Client: The target is an anti-sigma factor antagonist from unclassified Spirochaetota, possibly one domain of it.

Target sequence: MVMRMKVSSEKKEKYTLISVKGTLSIENISPFEALLNKTVEEKSHILIDLSELTFIDSSSLGIIVVYFTKSERNERNFALLNVNPDIMQMFRITGLDKRIKIFRDDREAEAALGLGS

Starting minibinder: MTEEEKFLLFKKEKGYAPIPSPSLEAMKRDRDYFIKRAEEDGDKEVTKELKKVFNKLFPFFSKEYKKWLKENQ

Consultant: Every structure here is computed, and each effect comes from comparing predicted interfaces, with nothing measured.

Client: What does Ile19Val do in the binder's loop?

Consultant: It is predicted to be neutral. Ile19 rests against the target's Asp57 and Met90, while the shorter valine only grazes Phe55 and Ile56. The contacts don't explain why that loss is tolerated. The starting design remains the parent.

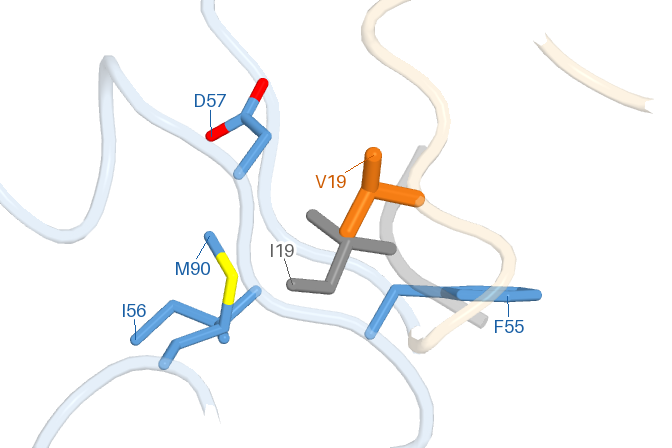
Ile19Val beside target Phe55, Ile56, Asp57 and Met90, with the old side chain gray, the new one orange and target residues blue. Only one of the repeated predictions is pictured each time, with dashes for its possible hydrogen bonds; the text goes by what most predictions agree on, which may be fewer bonds.

Client: And Phe60His, in the third helix?

Consultant: The variant ranks level with the parent. Histidine lies against the target's Ile93 as phenylalanine does, so a smaller, more polar ring seems sufficient.

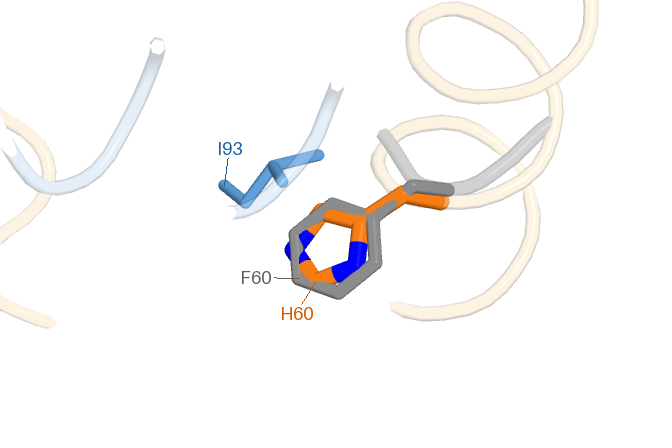
Phe60His with target Ile93.

Client: What about Asp43Tyr, in the loop before that helix?

Consultant: It ranks far lower. Asp43 forms a salt bridge with the target's Arg73, whereas tyrosine finds no lasting partner. The binder also shifts: among other changes, its Pro18 leaves target Asp86 and its Ile19 meets target Ile93. The charge pair may help hold the binder in position.

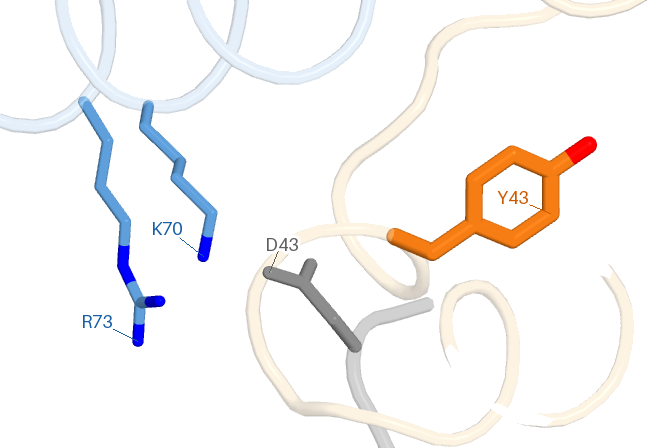
Asp43Tyr with target Lys70 and Arg73.

Client: How does Lys52Gln fare in the third helix?

Consultant: The predicted effect is neutral. Lys52 sits near the target's Arg99, another positive charge, and uncharged glutamine just brushes it. Removing that pairing brings no gain, which suggests any repulsion is mild.

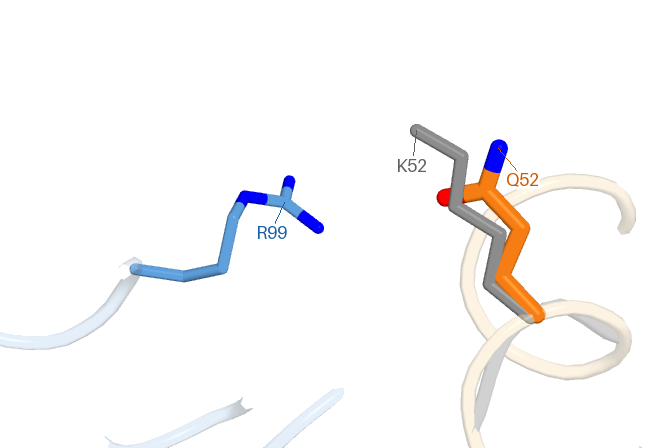
Lys52Gln with target Arg99.

Client: Ala17Leu, back in the first loop?

Consultant: The ranking is essentially unchanged. Neither side chain keeps hold of the target, so the added hydrophobic bulk apparently has nothing to cover.

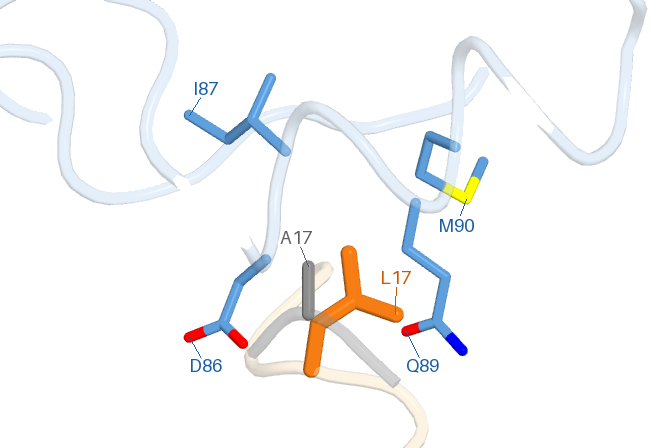
Ala17Leu with target Asp86, Ile87, Gln89 and Met90.

Client: What happens with Phe60Tyr?

Consultant: This substitution is predicted to be neutral. The ring still leans on target Ile93, and the added hydroxyl gains no evident partner.

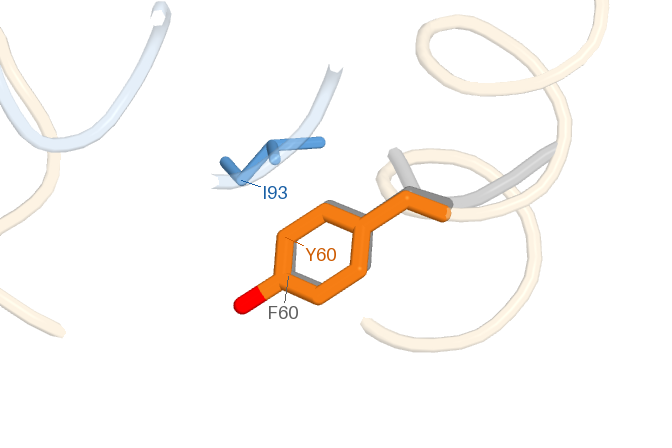
Phe60Tyr with target Ile93.

Client: And Pro20Gly, in the first loop?

Consultant: It ranks higher and becomes the parent. Pro20 lies against the target's Phe55 and Asp57. Glycine trades those contacts for a backbone-to-backbone hydrogen bond with target Ile56, and the binder's Pro18 gains one with the same residue. Proline has no backbone NH to donate and restricts the chain's shape. Glycine supplies both the NH and flexibility, which probably lets the two backbones pair.

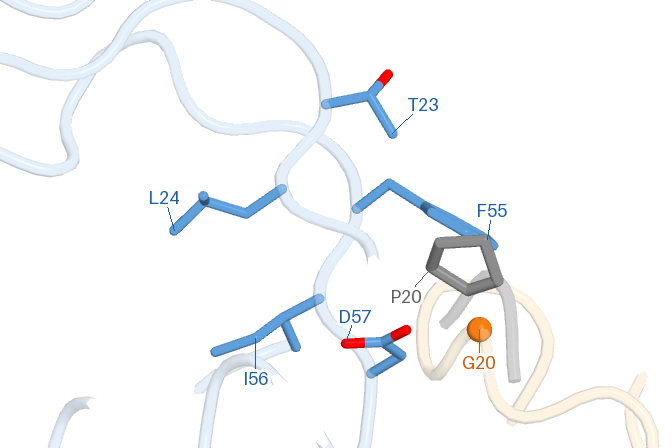
Pro20Gly with target Thr23, Leu24, Phe55, Ile56 and Asp57.

Client: With Gly20 in place, what does Ala17Phe do?

Consultant: It ranks alongside the new parent. Alanine now skims the target's Phe55, and phenylalanine does no more despite its size, so the two rings don't appear to stack.

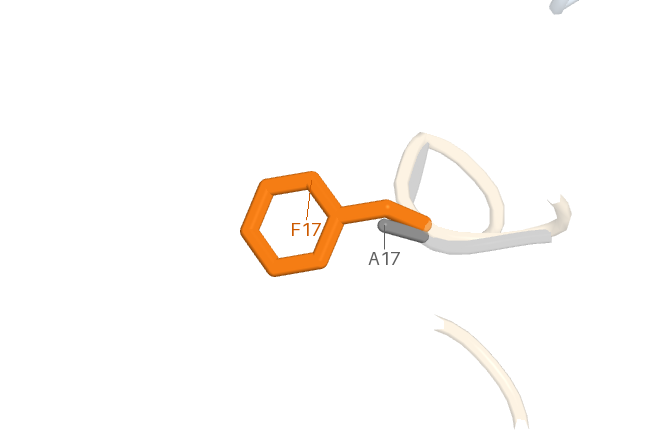
Ala17Phe, with no target residue near enough to be drawn.

Client: How about Phe60His on this parent?

Consultant: Again the prediction is neutral. Either ring contacts target Ile93, so the change at position 20 seems not to alter what this site accepts.

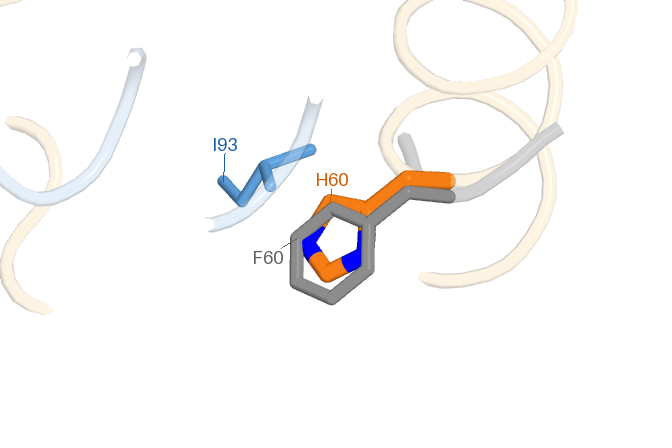
Phe60His on the Gly20 parent, with target Ile93.

Client: Lys56Phe, in the third helix?

Consultant: That one is predicted to be deleterious. Both side chains rest against the target's Thr94, so the contacts alone don't explain the drop. A rigid, broad ring may fit there less comfortably than a flexible chain.

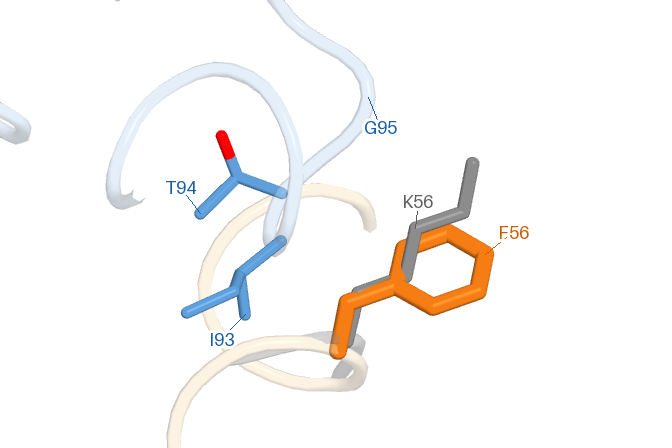
Lys56Phe with target Ile93, Thr94 and Gly95.

Client: What comes of Ala17Glu?

Consultant: The ranking holds steady. Glutamate, like alanine, has only marginal contact with target Phe55. Aliphatic, aromatic and acidic replacements are all neutral here, suggesting this side chain contributes little to the interface.

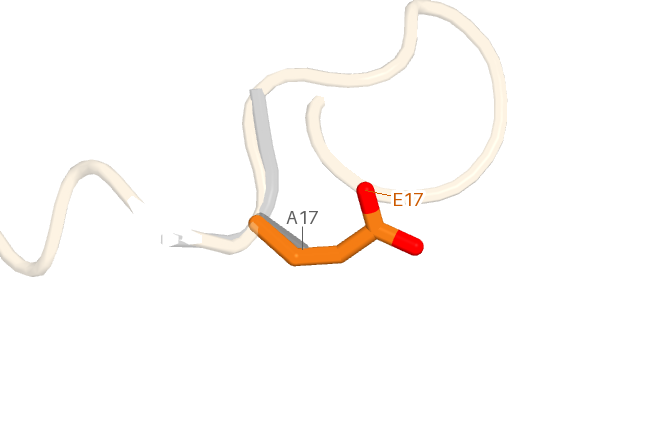
Ala17Glu, with no target residue within drawing range.

Client: And Asp43Ser?

Consultant: It is predicted to be strongly deleterious. Serine hydrogen-bonds to the target's Arg73, but the salt bridge is gone. Far along the chain, the binder's Tyr16 loses target Gln89, and its Pro18 loses both target Asp86 and the backbone bond to Ile56. New contacts, including a salt bridge from binder Asp41 to target Lys70, don't compensate. Together with the tyrosine result, this suggests position 43 needs its negative charge.

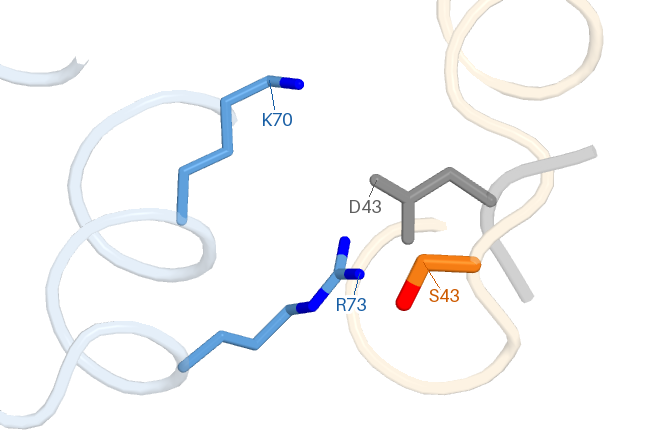
Asp43Ser with target Lys70 and Arg73.

Client: What does Lys56Leu do?

Consultant: It ranks on a par with the parent. Leucine keeps the contact with target Thr94, so lysine's charge looks dispensable. The penalty with phenylalanine therefore more likely reflects size or shape.

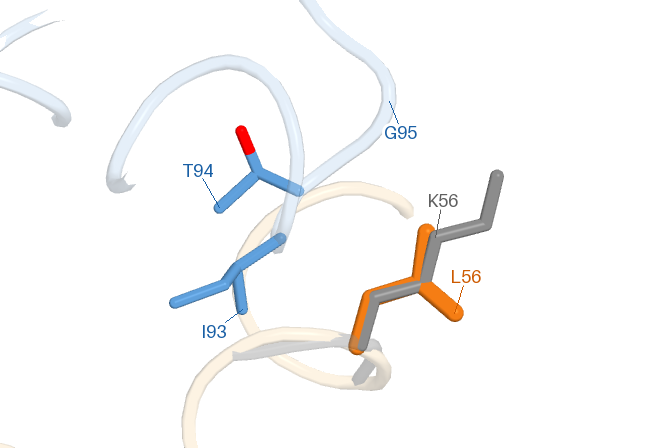
Lys56Leu with target Ile93, Thr94 and Gly95.

Client: How about Asp30Ala, in the second helix?

Consultant: The predicted result is neutral. Asp30 hydrogen-bonds to the target's Ser58 and the backbone of Ser59, but sits near the negatively charged Asp57. Alanine only touches Ser58, so lost bonds and relieved repulsion may cancel. Elsewhere, binder Gly15 gains a backbone hydrogen bond to target Gln89, binder Ile19 reaches target Ile56 and Ile87, and binder Leu57 leaves target Leu61.

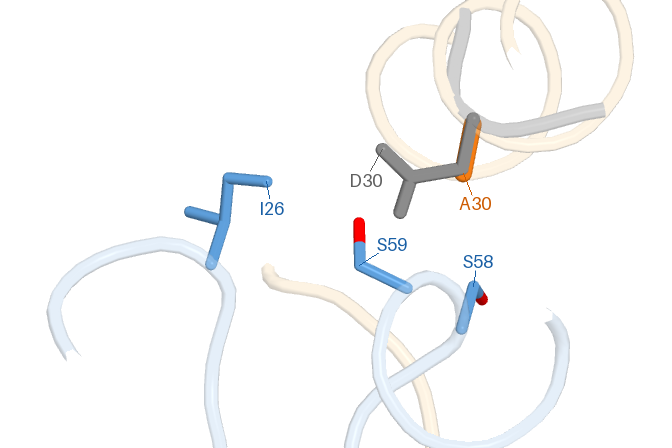
Asp30Ala with target Ile26, Ser58 and Ser59.

Client: And Asp30Ser?

Consultant: It ranks neither higher nor lower. Serine hydrogen-bonds to target Ser58 and Ser59 without the charge, while binder Gly15 and Ile19 both gain contact with target Gln89. If alanine were merely balancing lost bonds against relieved repulsion, serine ought to come out ahead. More likely, neither factor weighs much here.

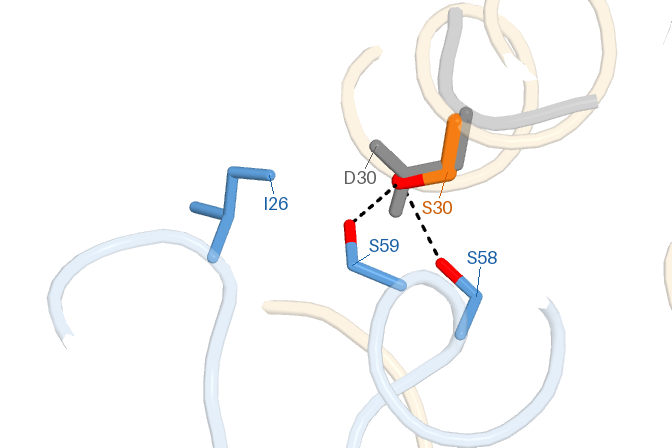
Asp30Ser with target Ile26, Ser58 and Ser59.

Client: What about Tyr16Leu, in the first loop?

Consultant: It is predicted to be beneficial and is carried forward. Tyr16 lies against the target's Gln89, which leucine scarcely reaches. The binder's Gly15 backbone now hydrogen-bonds to Gln89, and its Ile19 settles against target Ile56 and Ile87, while its Leu57 loses target Leu61. The smaller side chain may let the loop sit better. However, the same changes accompany the neutral Asp30Ala, so they don't fully explain the gain.

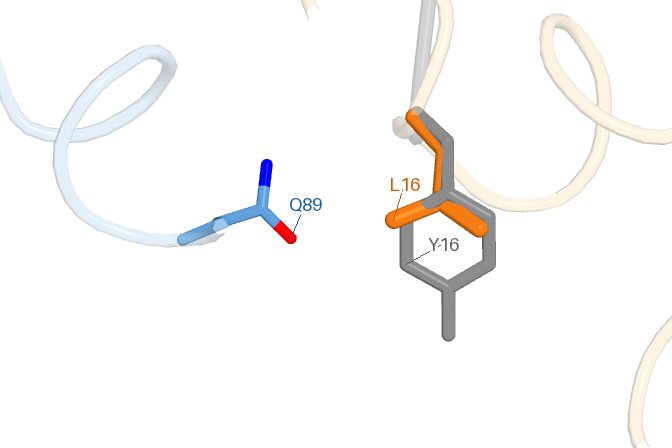
Tyr16Leu with target Gln89.

Client: Which design comes out best overall?

Consultant: The one carrying Pro20Gly and Tyr16Leu. It ranks far higher than the start, and its interface is predicted with confidence.

Final sequence: MTEEEKFLLFKKEKGLAPIGSPSLEAMKRDRDYFIKRAEEDGDKEVTKELKKVFNKLFPFFSKEYKKWLKENQ

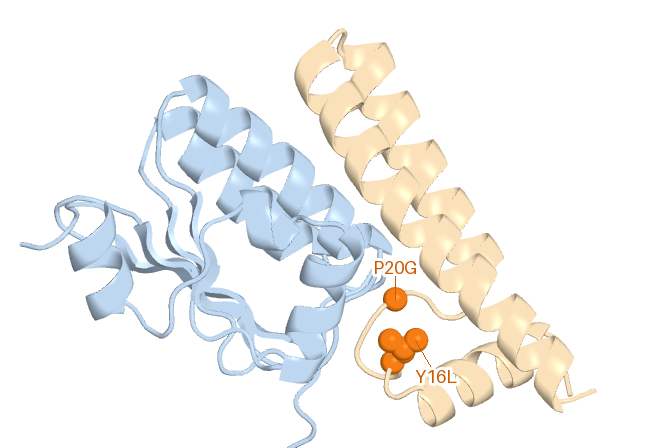
The final complex, with the target pale blue, the binder pale orange and the side chains that differ from the start as orange spheres.

Client: So what does this target want from a binder?

Consultant: The predictions favor a loop that pairs its backbone with target Ile56, through binder Pro18 and Gly20. They prefer leucine to tyrosine at binder position 16, with Ile19 nestled among target Ile56, Ile87, Gln89 and Met90. They also favor a negative charge at binder position 43, facing target Arg73.

In the model, the binder's hydrophobic Phe34, Val46, Leu50, Val53, Phe54 and Leu57 cover the target helix from Ser58 to Lys70 and reach Met90, Thr94 and Leu96. Binder Arg37, Glu45 and Glu49 form salt bridges with target Glu33, Arg73 and Arg99, respectively. None of these binder positions is varied, so their individual importance is untested.

Binder positions 17, 30 and 52 tolerate the replacements tried, and position 60 accepts all three rings. The predictions argue against proline at 20, phenylalanine at 56 and, most strongly, giving up the aspartate at 43.